Substitutions in a minibinder against an Actinomycetes acetyltransferase

The target is an acetyltransferase from Actinomycetes: MATLVLAGKIPIHAVRVVMLRWWGATIHDTVTISHGFEVRRATGLRIGPRSSIGNGAILDARGGLTLGSDVNLSTSVHIWTGQHDWRSPDFAYESAPVSIGDRAWISARATILPGTTIGEGAVVAAGAVVSGDVAPFTLVGGVPAKKLGDRPRNLTYRLPDRRLKPWWW

The starting minibinder is: SSPKEDFLNVLRGMSPEEFAALMIELLNEIPGVGDREELIEVMEEHPEKFKEIVLELIEAAGKPNPDEPPMAYLGELIEEAVAAIKQ

Folding the sequences together gives this model.
């Protein structure tokens, strides 16, 4: 199983990260970024310690995108910081920053829209579309996302430190 | 060290064969490159020269255009290096 994954892909994590940094991203050296991601305007991208980016993520940093520490973006999470103003007669482009607080967990296929703040420890359920701020330690879900519950505030976990894995992994 | 130098150091640490294999795998993910079969053939047959030229191209590069996707940049490097080898 693990051999087939390695044989089918070239998982040179170090190359991906140093290339994004050369393009202007700020990425802590403990971050894990999986294959198949897209980044728009790396100069706007900041990723804090131990955060993990799942396969197929879209990280639109044209309006500024900041991930805190221990943030998990699951598979196919799409974050947009740019859009066109639907009220504009001339289809005006606009952007607004997205920030995702420490230990927030964004589940598979969730979409985060421009100008959203995801609070510390918040959880965005799979497939949700978030266009408004999410309070700390809050579970939201659905389209549009709405509060579904509260998360324990006493989170004790750290995500894996990328430096503790082989560089070729 | 600078981000560019960090990038170069990672690549320098690879054998020419590892370097070529990496670029061949990345080529599968890059849309719009030319004759993929020929690019792969050249990289496999001339891994030492390929690595040398790619590193020289990166060393000579200025700051990246922030609007250019990194994977598009890698595709340009592969095509330029292969073209140089074929001349």
């Amino acid at each position: 199983m693990a051999t087939l994954v390695l044989a089918g892909k070239i998982p040179i994590h170090a190359v991906r990260v140093v290339m994004l940094r050369w393009w202007g991203a700020t990425i802590h050296d403990t971050v894990t970024i999986s294959h198949g991601f897209e980044v728009r305007r790396a100069t706007g991208l900041r990723i804090g310690p131990r955060s993990s980016i799942g396969n197929g993520a879209i990280l639109d940093a044209r309006g500024g995108l900041t991930l805190g520490s221990d943030v998990n973006l699951s598979t196919s999470v799409h974050i947009w910081t740019g859009q066109h103003d639907w009220r504009s007669p001339d289809f005006a482009y606009e952007s607004a920053p997205v920030s995702i607080g420490d230990r927030a967990w964004i589940s598979a296929r969730a979409t985060i829209l421009p100008g959203t703040t995801i609070g510390e420890g918040a959880v965005v359920a799979a497939g949700a579309v978030v266009s408004g701020d999410v309070a700390p330690f809050t579970l939201v879900g659905g389209v549009p996302a709405k509060k579904l519950g509260d998360r324990p505030r006493n989170l004790t976990y750290r995500l894996p430190d990328r430096r503790l894995k082989p560089w070729w992994w | 060290s600078s981000p560019k130098e960090d990038f170069l150091n990672v690549l320098r640490g690879m054998s020419p064969e590892e370097f070529a294999a990496l670029m061949i795998e990345l080529l599968n993910e890059i849309p719009g490159v030319g004759d993929r079969e020929e690019l792969i053939e050249v990289m496999e047959e001339h891994p030492e020269k390929f690595k040398e030229i790619v590193l020289e191209l990166i060393e000579a590069a200025g700051k990246p255009n922030p609007d250019e996707p990194p994977m598009a940049y890698l595709g340009e490097l592969i095509e330029e290096a292969v073209a140089a080898i074929k001349q």

All structures and binding effects described here are computed rather than measured.

The first step puts F7L and P70K into the starting design, our template, and the variant, modelled with the target, is seemingly a weaker binder. In the template, F7 on helix 1 lies against target V18, M19 and W22, while P70 on helix 5 meets target M19 and W23. The variant cannot be placed reliably. Shrinking the aromatic side chain or bringing a charge to this hydrophobic patch could each be costly, and the pair does not separate them.

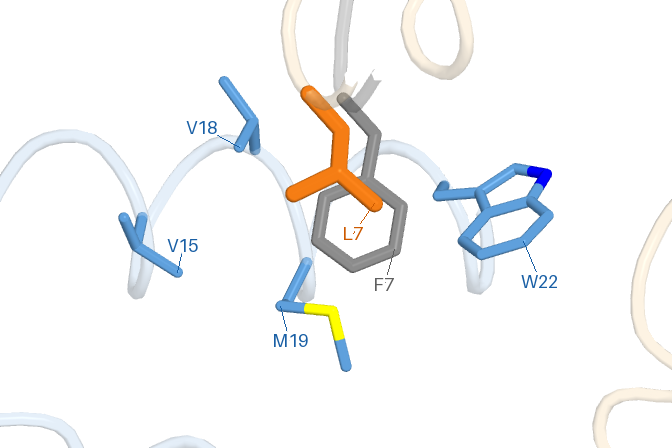
Binder substitution F7L beside target V15, V18, M19 and W22, with the old side chain gray, the new one orange and target residues blue. Here and below, any dashes link polar atoms that lie close in one sampled model; the discussion ignores those that don't recur across predictions.

K4Y with P64I is predicted to make the template bind worse. Binder K4, on helix 1, rests on target W22, and the binder's loop residue P64 touches both target W22 and W23. No dependable pose emerges for the variant. Proline may hold the loop in shape against the tryptophans, but the tyrosine could equally be responsible.

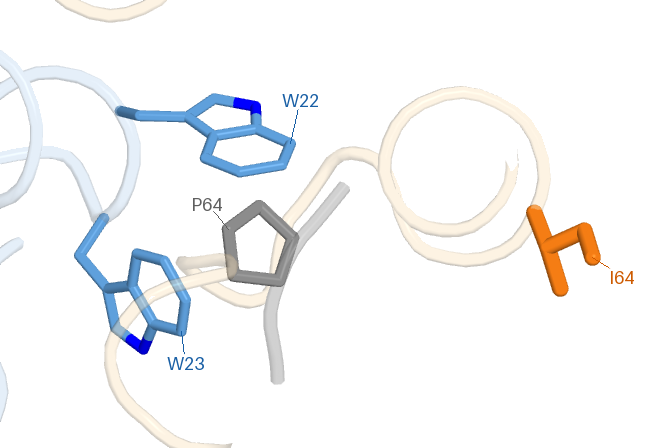
P64I near target W22 and W23, with the variant laid onto the earlier design's pose.

After I58M alone, predicted binding deteriorates. I58 reaches from binder helix 4 to target W22, and where the methionine would lie is uncertain. Both residues are hydrophobic, so I suspect that the compact, branched isoleucine supports the indole ring better than a flexible chain does.

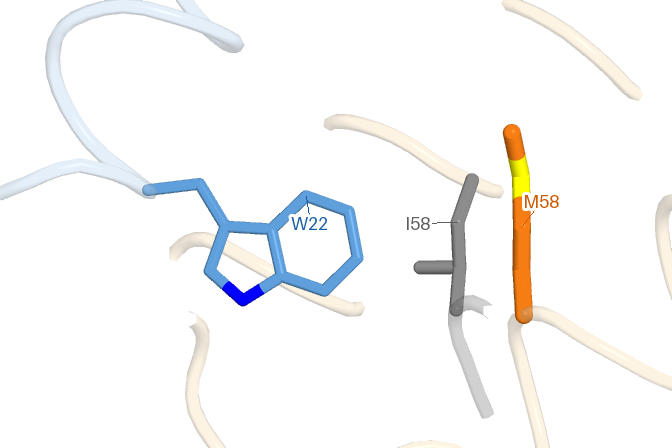
I58M beside target W22.

For K4W with L22F, the prediction is impaired binding. These substitutions enlarge the side chains at two separate places, since binder K4 contacts target W22 and binder L22, on helix 2, contacts target I12. Crowding is plausible at either, although the modelled complex is too uncertain to show it.

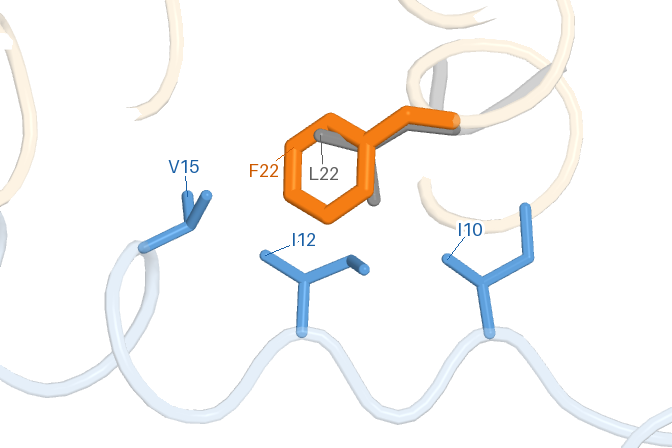
L22F near target I10, I12 and V15, with the variant superposed on the earlier design's pose.

Modelled next is K4T, which appears to impair binding. Lysine's long aliphatic stem can lie along target W22, and its charge is generally welcome near an aromatic face. Threonine offers neither feature, which may explain the loss, though there is no trustworthy pose to check this against.

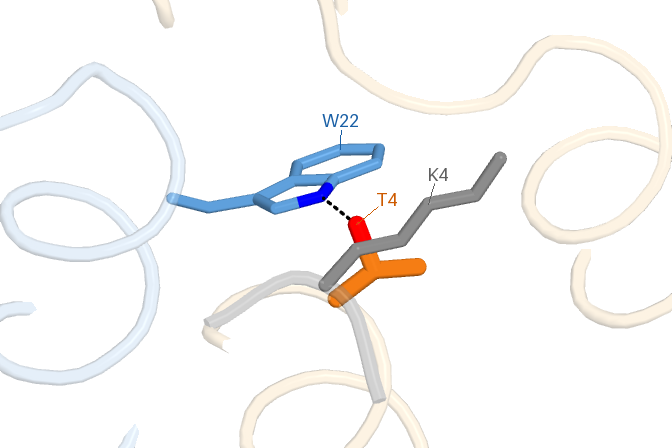
K4T beside target W22.

The variant carrying E25D and E68A looks a weaker binder in the model. E25, on binder helix 2, has no persistent contact with the target, while the binder's loop residue E68 hydrogen-bonds through its backbone to target W23. Alanine could in principle keep that bond, and the variant's placement is unresolved, so the contacts do not explain this result.

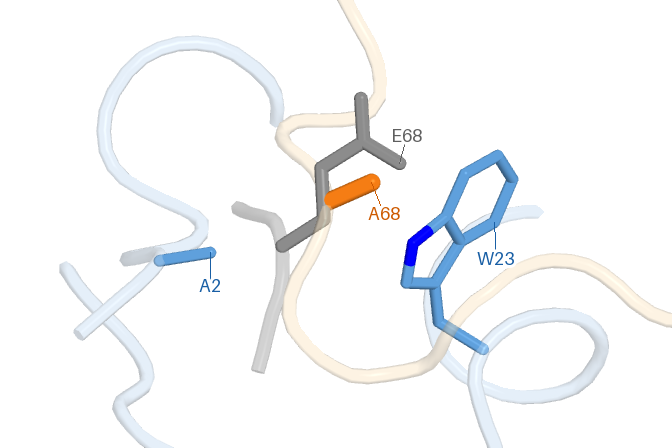
E68A beside target A2 and W23.

K4S, on its own, is expected to make the design bind worse. Serine has very little carbon surface to replace the lysine's contact with target W22. The binder again finds no convincing position, but the outcome agrees with K4T in suggesting that a short polar residue serves poorly here.

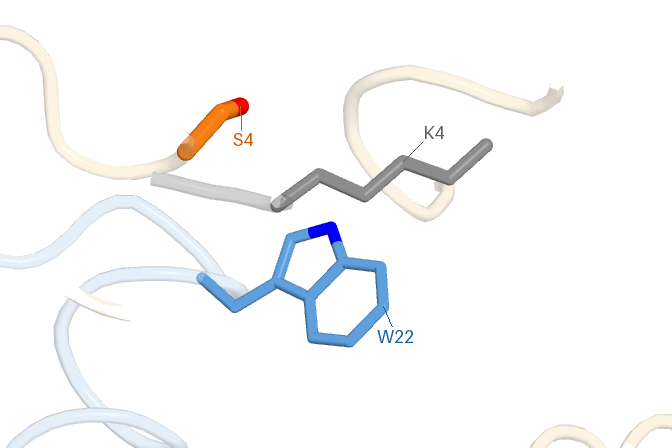
K4S beside target W22.

With K4I and Y73H together, computed binding declines. Y73, on binder helix 5, sits against target W22 and W23, and histidine would offer them a smaller, more polar ring. The new contacts cannot be read with confidence, and because the lysine beside target W22 is replaced too, the cost of histidine itself is unknown.

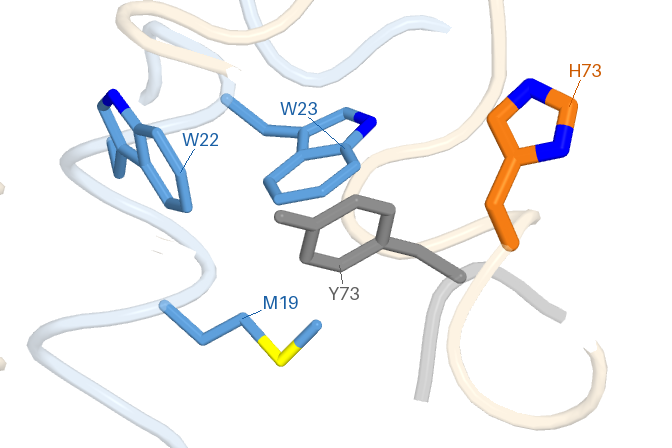
Y73H near target M19, W22 and W23, with the variant laid onto the earlier design's pose.

For D6E, the model gives essentially unaltered binding. D6, on binder helix 1, only grazes target V18, whereas the longer glutamate reaches target R21 and forms a salt bridge. Such a pair may gain little once it has paid for displacing water and ordering its side chains. The substitution is not kept, and the starting design remains the template.

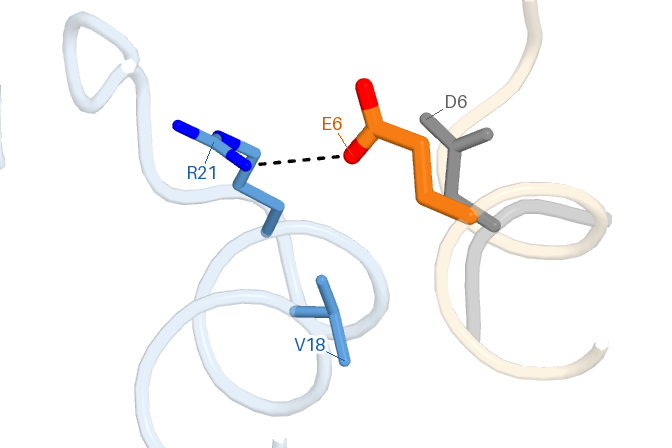
D6E beside target V18 and R21.

With K4W and L22I, the model points to weaker binding. In the template, K4 rests on target W22 and L22 on target I12, but the variant's pose is too uncertain to say what replaces those contacts. Isoleucine keeps leucine's size while branching closer to the backbone. K4W also appears in the pair with L22F, so the tryptophan may contribute to both losses, though it is not tested alone. The template is unchanged.

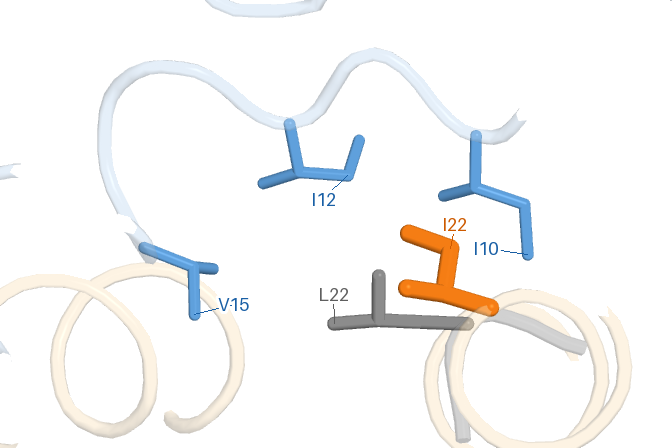
L22I near target I10, I12 and V15, with the variant superposed on the earlier design's pose.

The next step models L22V with E68S, and it appears to enhance binding greatly. The binder's V22 keeps the leucine's contact with target I12. Binder S68 retains the backbone hydrogen bond to target W23 and adds hydrogen bonding through its side chain. The whole binder shifts, bringing more of helix 2 into play: E25 and L26 now meet target I12, and E29 forms a salt bridge with target R16. On binder helix 1, P3 leaves target R21 and V10 leaves target A14.

The smaller valine may let helix 2 settle closer while the serine secures the loop, but neither substitution is tested alone, so the credit belongs to the pair. Both are carried into the new template.

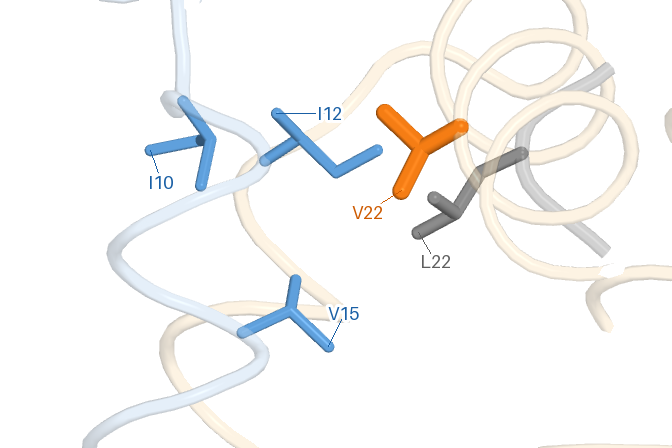
L22V beside target I10, I12 and V15.

On this template the M14Y variant, modelled in the complex, is seemingly a stronger binder. M14, in the loop after binder helix 1, scarcely reaches target V15. The tyrosine lies against target I10 and V15 and hydrogen-bonds to the backbone of I10. Binder V10 also gains contact with target V15, and binder P70 with target L20, while binder E25 leaves target I12. Tyrosine probably suits this spot because its ring covers hydrophobic side chains while its hydroxyl finds available backbone in a target loop. Y14 joins the template.

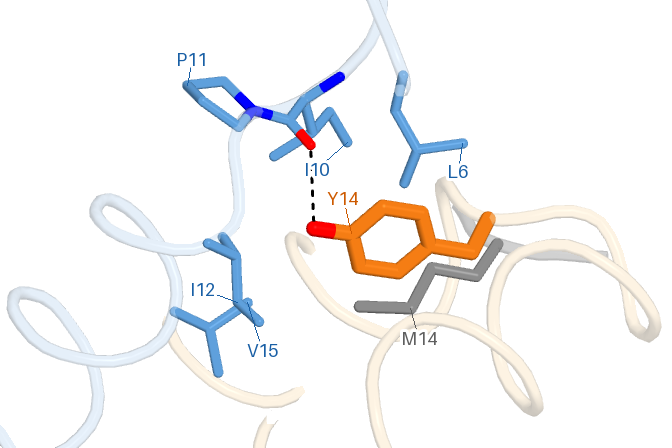
M14Y among target L6, I10, P11, I12 and V15.

V22W is predicted to make the binder hold the target far less well. The valine touches target I12 and W167, whereas the tryptophan touches target I12 and V15, and the binder moves. Its Y14 loses the hydrogen bond to the target I10 backbone, its L11 comes off target V15, and its E18 comes off target K9. The large ring seems to prop the surfaces apart at its neighbours' expense, so the template keeps valine.

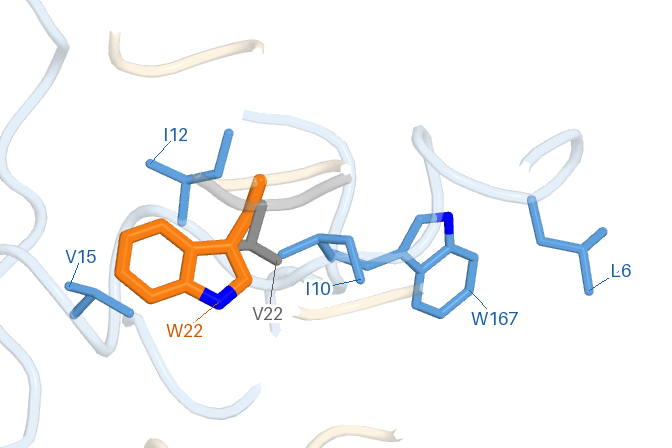
Binder substitution V22W among target L6, I10, I12, V15 and W167.

After F7I with Y73N, predicted binding deteriorates sharply. Binder I7 still reaches target V18, M19 and W22, as the phenylalanine does, but N73 keeps only target W23, giving up the tyrosine's contact with target W22. Binder L26 gains target V15, while binder V10 loses it, E18 leaves target K9, and Y14 no longer bonds to the target I10 backbone. Removing the aromatic rings probably loosens the fit along the target helix, though their shares cannot be separated. Neither substitution is kept.

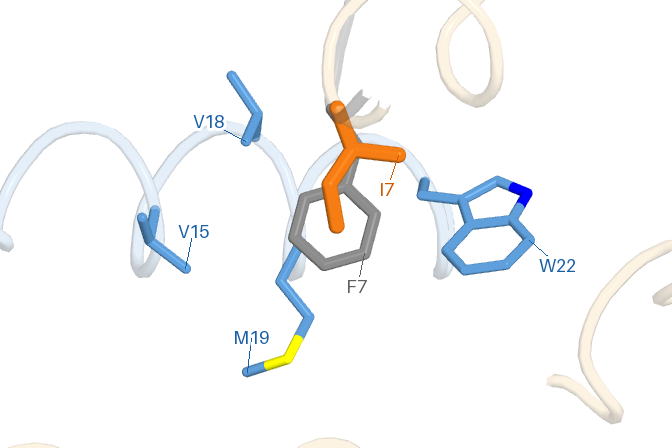
F7I beside target V15, V18, M19 and W22.

For K4V, the computed result is impaired binding. Valine touches target W22 just as lysine does, and the differences appear farther away. Binder V10 trades target V15 for A14, binder L11 loses target V15, and binder V22 picks up target I10. The hydrogen bond from binder Y14 moves from the target backbone at I10 to that at P11. A short, branched residue may seat helix 1 differently, which would fit the other losses on replacing K4. The template keeps its lysine.

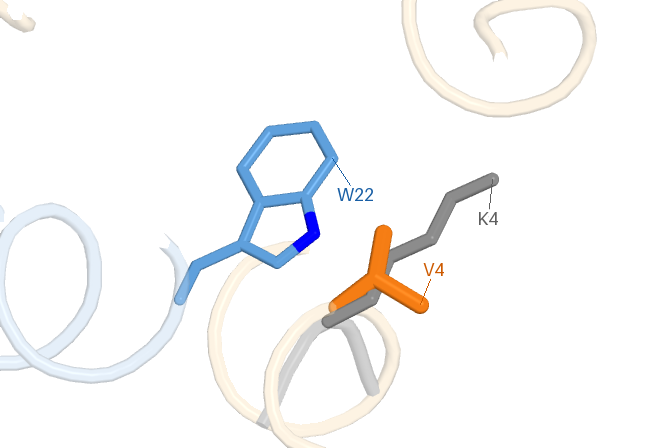
K4V beside target W22.

The best design of the series carries L22V, E68S and M14Y and is predicted to bind far better than the start, with a confidently modelled interface. Its sequence is: SSPKEDFLNVLRGYSPEEFAAVMIELLNEIPGVGDREELIEVMEEHPEKFKEIVLELIEAAGKPNPDSPPMAYLGELIEEAVAAIKQ

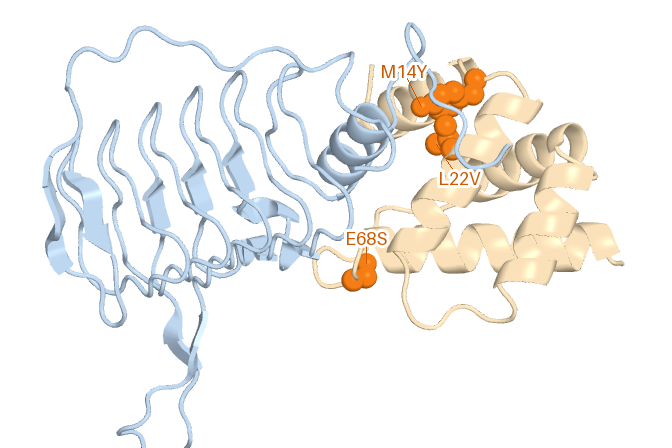
The whole final complex, with the target pale blue, the binder pale orange and the side chains that differ from the start as orange spheres.

The predictions favor a binder that covers the hydrophobic face of the target helix running from I12 to W23. Around target M19, W22 and W23, they favor aromatic residues at binder positions 7 and 73, isoleucine at 58, prolines at 64 and 70, and the long lysine at 4. Of these, only 4 and 58 are tested singly. Toward target I10, I12 and V15, they favor a tyrosine at binder position 14 that can both pack and bond to backbone, and a small hydrophobic residue at 22, paired with serine at 68 beside target W23. Binder E18, E29 and D67 border this surface with salt bridges to target K9, R16 and R41, although adding one to target R21 brings no predicted gain. The changes to avoid, on these predictions, are bulk at binder position 22, a short side chain at 4, methionine at 58, and removing the rings at 7 and 73 together.